Mutations in a nanobody designed against a coral CEPU-1-like protein

The starting design is a 118-residue nanobody set against the strands and loops of a CEPU-1-like protein from Acropora digitifera, possibly a single domain of it. All structures and effects described here are predictions from a structural model and have not been verified by experiment.

Target sequence: MPNITWTRLSDNSVVIMPLTDIRRQDAGKYRCTADNGIVSPANKDVWIVVQYPVEAIGFGENATVPQGGNKRFSCPVVGNPKPNISWYRGSEVSETQIFSGEKLEARESGCYTCVASNSVGKSVCITQCLEKSLPEH

Starting nanobody sequence: QVQLQESGGGLVQAGGSLRLSCAASGYTGIFHVMGWYRQAPGKEREFVAAISRYGYTYYADSVKGRFTISRDNAKNTVYLQMNSLKPEDTAVYYCAASKNNNPNDPYWGQGTQVTVSS

Both chains are numbered sequentially, not by an antibody scheme. Target Phe59 lies among nanobody Val33, Tyr37, Ala96, Ser98, Pro103, Pro106 and Trp108. Of the nanobody's binding loops, CDR2 meets target Arg24, Ile57 and Val78, while CDR3 hydrogen-bonds to the target backbone, including the strand at Cys125 and Thr127. Each trial mutates the working design, the best nanobody so far, and is compared with it.

Trial 1 changes asparagine 101 to serine in CDR3, where the asparagine hydrogen-bonds to the backbone of target Val54 and Ala56. The mutation is predicted to boost binding and enters the working design. Serine only brushes target Ala56 and Val124, but neighboring Asn102 gains a hydrogen bond to the backbone of target Cys125. The smaller side chain may let the loop settle against that strand.

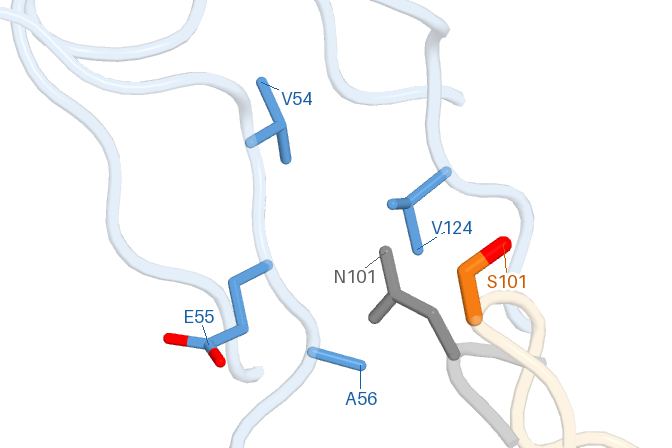
Asparagine 101 to serine near target Val54, Glu55, Ala56 and Val124, with the old side chain gray, the new one orange and the target blue. The close-ups each come from a single predicted structure, whose polar contacts are dashed; a bond that most other predictions lack is treated as absent in the text.

Trial 2 combines valine 33 to glutamate in CDR1 with tyrosine 54 to tryptophan and tyrosine 58 to asparagine in CDR2. Val33 rests on target Ala56 and Phe59, Tyr54 on target Arg24 and Glu55, and Tyr58 on target Ile57. The set is predicted to be strongly deleterious. No reliable binding arrangement emerges; burying a charge in a nonpolar patch is one plausible cause.

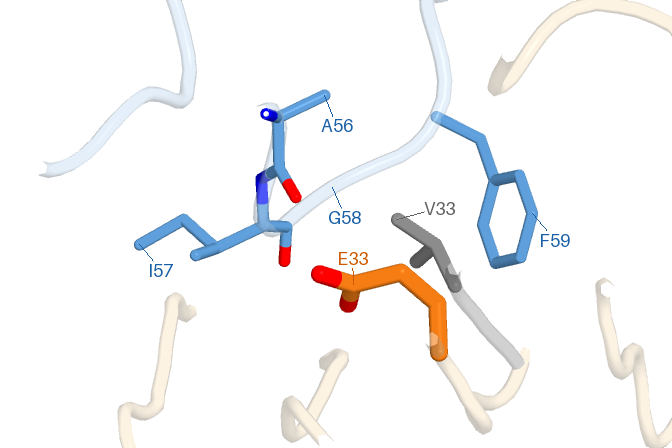
Valine 33 to glutamate, with target Ala56, Ile57, Gly58 and Phe59.

Trial 3 changes tyrosine 58 to arginine and, in CDR3, alanine 96 to aspartate. The original residues touch target Ile57 and Phe59, respectively. Together the mutations are expected to hurt badly. The model cannot place the nanobody with confidence, perhaps because both put charges against hydrophobic side chains.

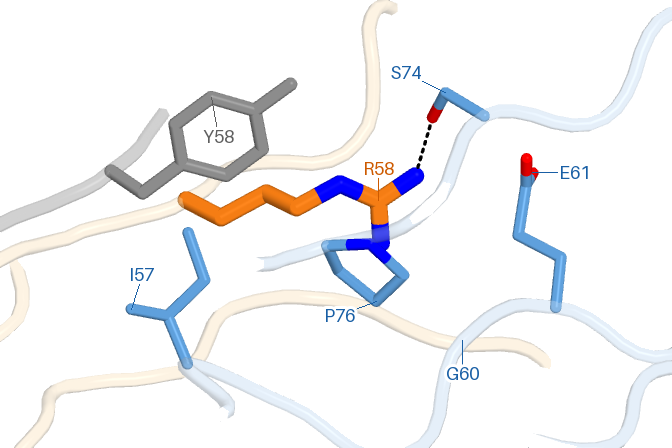
Tyrosine 58 to arginine, with target Ile57, Gly60, Glu61, Ser74 and Pro76.

In trial 4, asparagine 102 to tyrosine replaces the residue that lies against target Cys125 and hydrogen-bonds to its backbone. This alone is predicted to diminish binding sharply. The docking becomes uncertain, suggesting that a bulky ring cannot stand in for a compact amide at the strand.

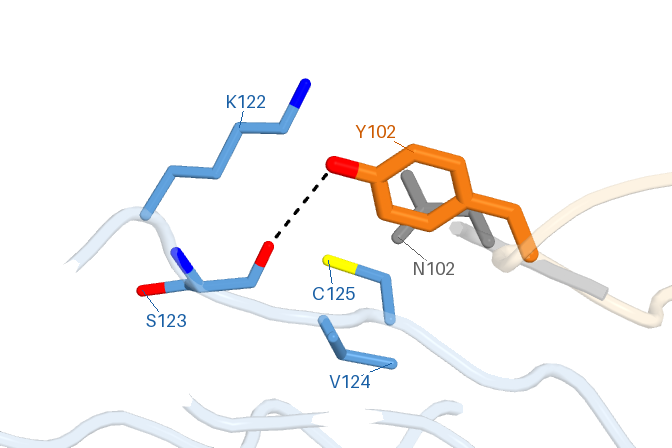
Asparagine 102 to tyrosine, with target Lys122, Ser123, Val124 and Cys125.

Trial 5 makes three mutations: glycine 35 to glutamine in CDR1, and serine 52 to threonine and tyrosine 54 to methionine in CDR2. Gly35 grazes target Phe59, Ser52 touches target Glu55, and Tyr54 lies on target Arg24 and Glu55. The combination is predicted to destabilize the complex. Gln35 reaches target Phe59 and bonds to the backbone of target Ile57, but the nanobody shifts. Thr52 and Met54 make only faint contact, Val33 leaves target Ala56 and Phe59, and Asn102 loses its backbone bond. These losses apparently outweigh the gains.

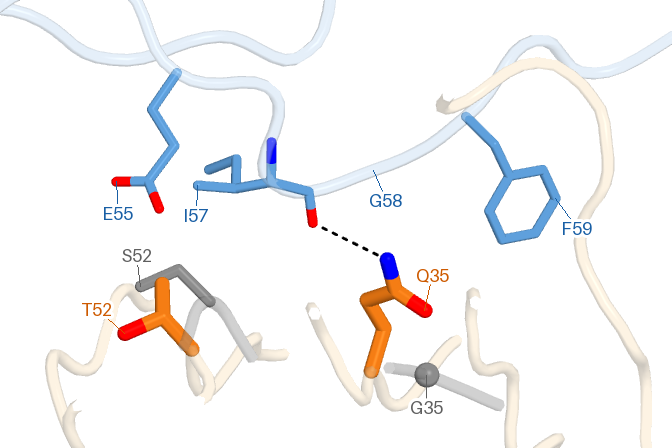
Glycine 35 to glutamine and serine 52 to threonine, with target Glu55, Ile57, Gly58 and Phe59.

Trial 6 changes tyrosine 56 to arginine in CDR2, where the ring leans on target Arg24. The predicted effect is deleterious. Arginine adds packing and a hydrogen bond with target Tyr52, but brings its positive charge close to target Arg24, and repulsion probably costs more than those contacts return.

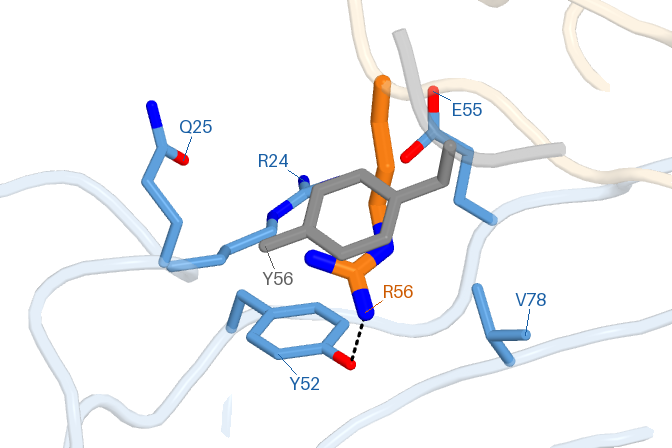
Tyrosine 56 to arginine, with target Arg24, Gln25, Tyr52, Glu55 and Val78.

Trial 7 pairs arginine 53 to glutamine in CDR2 with serine 101 to aspartate. Arg53 lightly touches target Glu55, as Ser101 does target Ala56 and Val124. The pair is expected to hurt. Neither new residue holds a steady contact and, despite gains elsewhere, Asn102 loses its bond to target Cys125. A more negative nanobody surface near target Glu55 may also contribute.

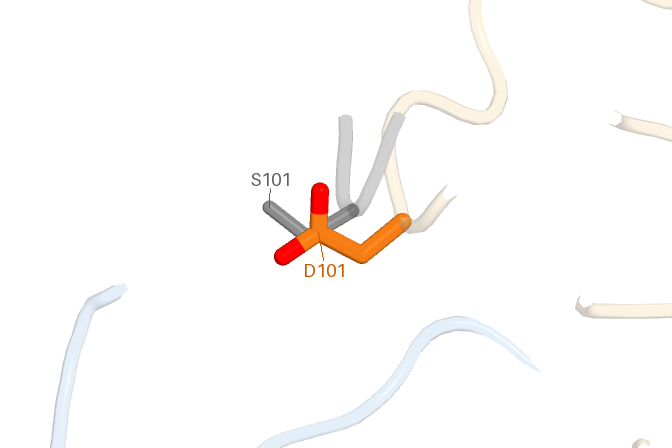
Serine 101 to aspartate, with no target residue near enough to be drawn.

Trial 8 changes valine 33 to tryptophan, at the position resting on target Ala56 and Phe59. The mutation is predicted to destabilize the complex severely. No dependable arrangement is found, most likely because the double ring is too large for this space.

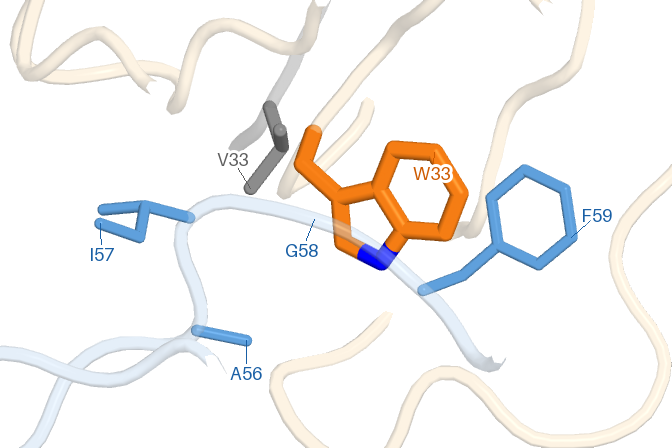
Valine 33 to tryptophan, with target Ala56, Ile57, Gly58 and Phe59.

Trial 9 combines histidine 32 to tyrosine in CDR1 with tyrosine 56 to phenylalanine. His32 has no lasting target contact, and Tyr56 leans on target Arg24. The pair is predicted to be beneficial, and both join the working design. Phe56 keeps target Arg24 and adds target Tyr52 and Val78, while Tyr32 makes no steady contact. Losing the hydroxyl may let the ring sit closer to these side chains, although an indirect effect of Tyr32 cannot be excluded.

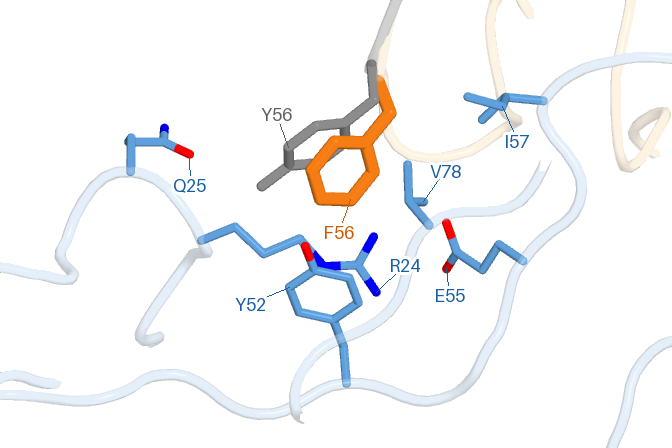
Tyrosine 56 to phenylalanine, with target Arg24, Gln25, Tyr52, Glu55, Ile57 and Val78.

Trial 10 alters CDR3 with serine 101 to glutamate, asparagine 104 to tryptophan and proline 106 to phenylalanine. Ser101 skims target Ala56 and Val124, Asn104 bonds to the backbone of target Cys125 and Thr127, and Pro106 touches target Phe59. Predicted binding diminishes greatly. The model finds no convincing fit, possibly because the loop loses both an anchoring amide and a shape-setting proline.

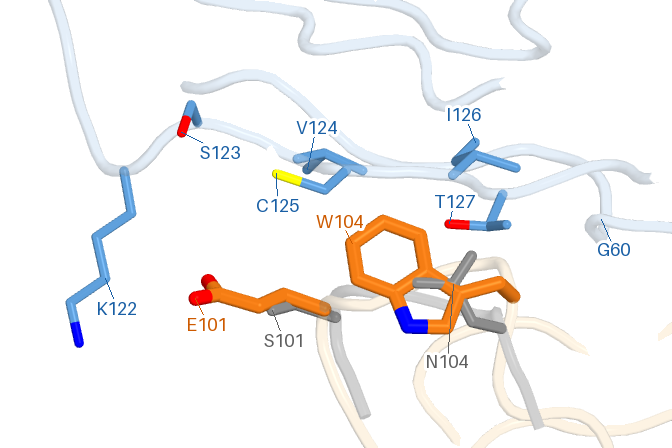
Asparagine 104 to tryptophan and serine 101 to glutamate, overlaid on the working design's pose, with target Gly60 and Lys122 through Thr127.

Trial 11 changes tyrosine 58 to tryptophan, proline 103 to glutamine and proline 106 to serine. Tyr58 contacts target Ile57, both prolines touch target Phe59, and Pro103 also meets target Ala56 and Ile126. A strongly deleterious effect is predicted. The nanobody's placement is unresolved; polar, flexible replacements for the prolines could loosen CDR3 and weaken its nonpolar packing.

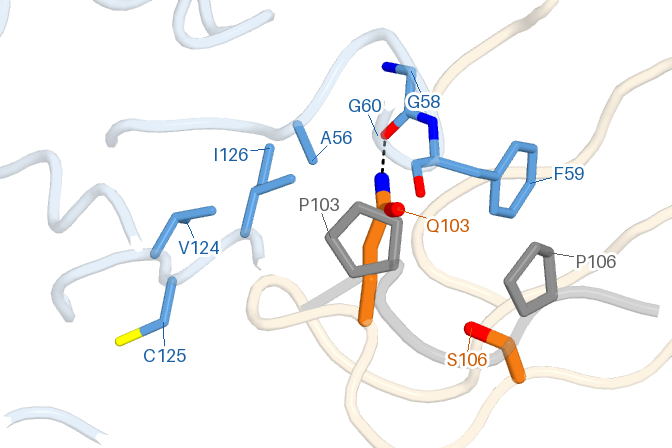
Proline 103 to glutamine and proline 106 to serine, with target Ala56, Gly58, Phe59, Gly60, Val124, Cys125 and Ile126.

Trial 12 brings together tyrosine 58 to leucine, asparagine 104 to leucine and proline 106 to alanine. The originals meet target Ile57, the target strand from Cys125 to Thr127, and target Phe59, respectively. These mutations are expected to hurt greatly. No trustworthy complex results. Leucine resembles asparagine in size, but its side chain cannot hydrogen-bond to the strand, which may be part of the reason.

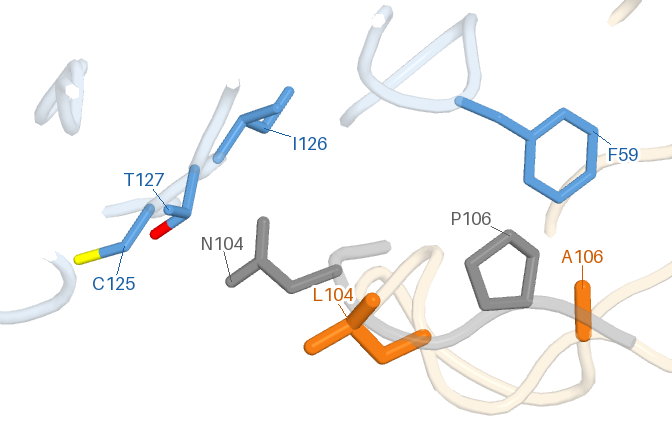
Asparagine 104 to leucine and proline 106 to alanine, with target Phe59, Cys125, Ile126 and Thr127.

Trial 13 pairs serine 52 to asparagine with proline 106 to phenylalanine. Ser52 now just grazes target Glu55, Ala56 and Ile57, and Pro106 lies on target Phe59. The pair is predicted to diminish binding markedly. Yet Asn52 bonds to the backbone of target Ala56, and Phe106 still touches target Phe59, so the contacts do not explain the result.

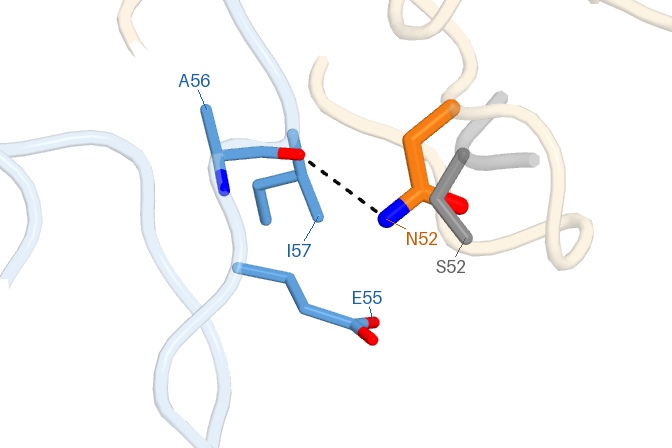
Serine 52 to asparagine, with target Glu55, Ala56 and Ile57.

Trial 14 changes phenylalanine 56 to glutamine and, in CDR3, alanine 97 to tryptophan and asparagine 102 to histidine. Phe56 sits against target Arg24, Tyr52 and Val78, Ala97 brushes target Phe59, and Asn102 bonds to target Cys125. The set is predicted to destabilize the complex severely. The binding mode is left uncertain, and lost ring packing, added bulk or a disturbed strand contact could each be responsible.

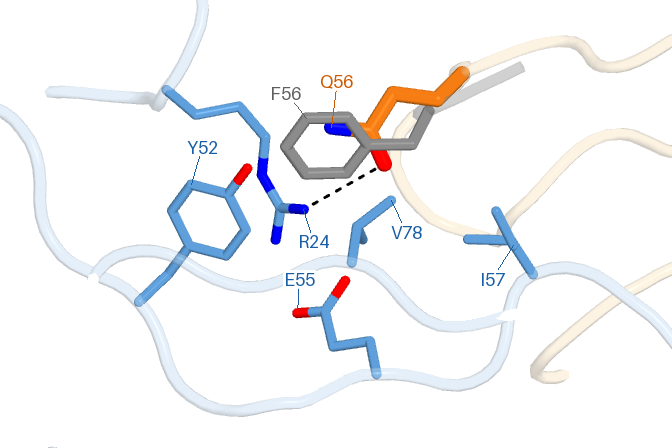
Phenylalanine 56 to glutamine, with target Arg24, Tyr52, Glu55, Ile57 and Val78.

Trial 15 combines phenylalanine 56 to tyrosine with serine 101 to tryptophan. Phe56 touches target Arg24, Tyr52 and Val78, while Ser101 skims target Ala56 and Val124. The change is predicted to be roughly neutral, and the working design stands. Trp101 lies on target Lys122 and Val124 and bonds to the backbone of target Ser123, but Tyr56 retains only target Arg24, and Tyr54 loses its packing. Gains and losses may cancel.

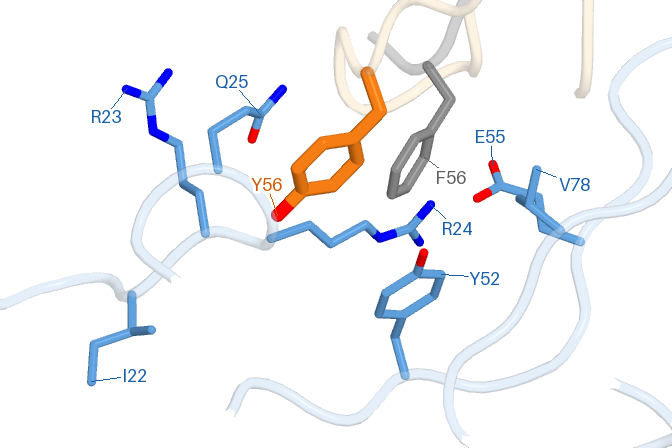
Phenylalanine 56 to tyrosine, with target Ile22, Arg23, Arg24, Gln25, Tyr52, Glu55 and Val78.

Trial 16 changes valine 33 to leucine, tyrosine 58 to methionine and, in CDR3, asparagine 100 to aspartate. Val33 now touches target Ile57 and Phe59, Tyr58 touches target Ile57, and Asn100 has no steady partner. The set is expected to help, and all three are kept. Leu33 spans target Ala56 through Phe59, Met58 reaches target Pro76 as well as Ile57, and Asp100 remains without steady contact. Fuller nonpolar packing is a likely reason, though no mutation is tested alone.

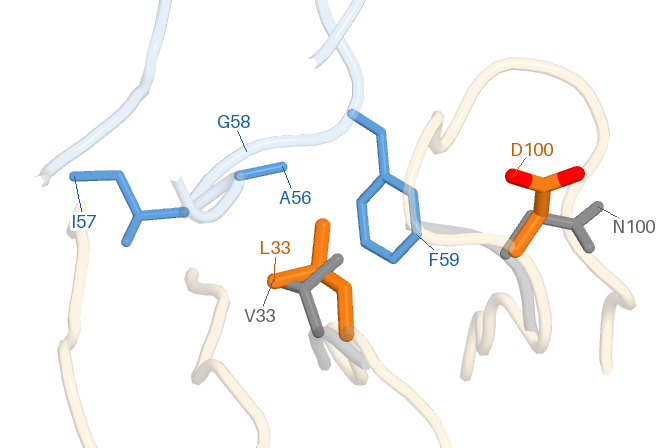
Valine 33 to leucine and asparagine 100 to aspartate, with target Ala56, Ile57, Gly58 and Phe59.

This last design is the best overall, carrying Tyr32, Leu33, Phe56, Met58, Asp100 and Ser101. Its interface is modelled with confidence, and it is predicted to bind far better than the starting design.

Final nanobody sequence: QVQLQESGGGLVQAGGSLRLSCAASGYTGIFYLMGWYRQAPGKEREFVAAISRYGFTMYADSVKGRFTISRDNAKNTVYLQMNSLKPEDTAVYYCAASKDSNPNDPYWGQGTQVTVSS

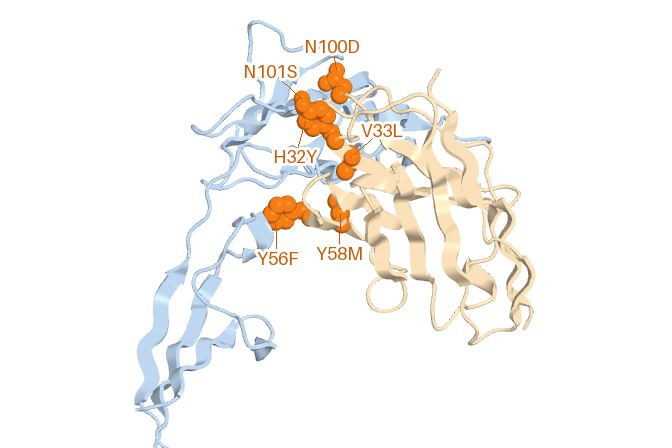
The final complex, with the target pale blue, the nanobody pale orange and side chains differing from the start as orange spheres.

The predictions favor a binder that covers target Ala56 through Phe59 with moderately sized nonpolar side chains: leucine at nanobody position 33, methionine at 58, and Tyr37, Ala96, Pro103 and Pro106 around target Phe59. They favor the amides of Asn102 and Asn104 against the target backbone at Cys125 and Thr127, with serine preferred to asparagine at 101. Near target Arg24, they favor uncharged rings, as in Tyr54 and Phe56. The clearest things to avoid are tryptophan at 33, tyrosine at 102 and arginine at 56. Charges on the hydrophobic patch and replacement of Asn104 or the CDR3 prolines also look unfavorable, although that evidence comes only from combined mutations.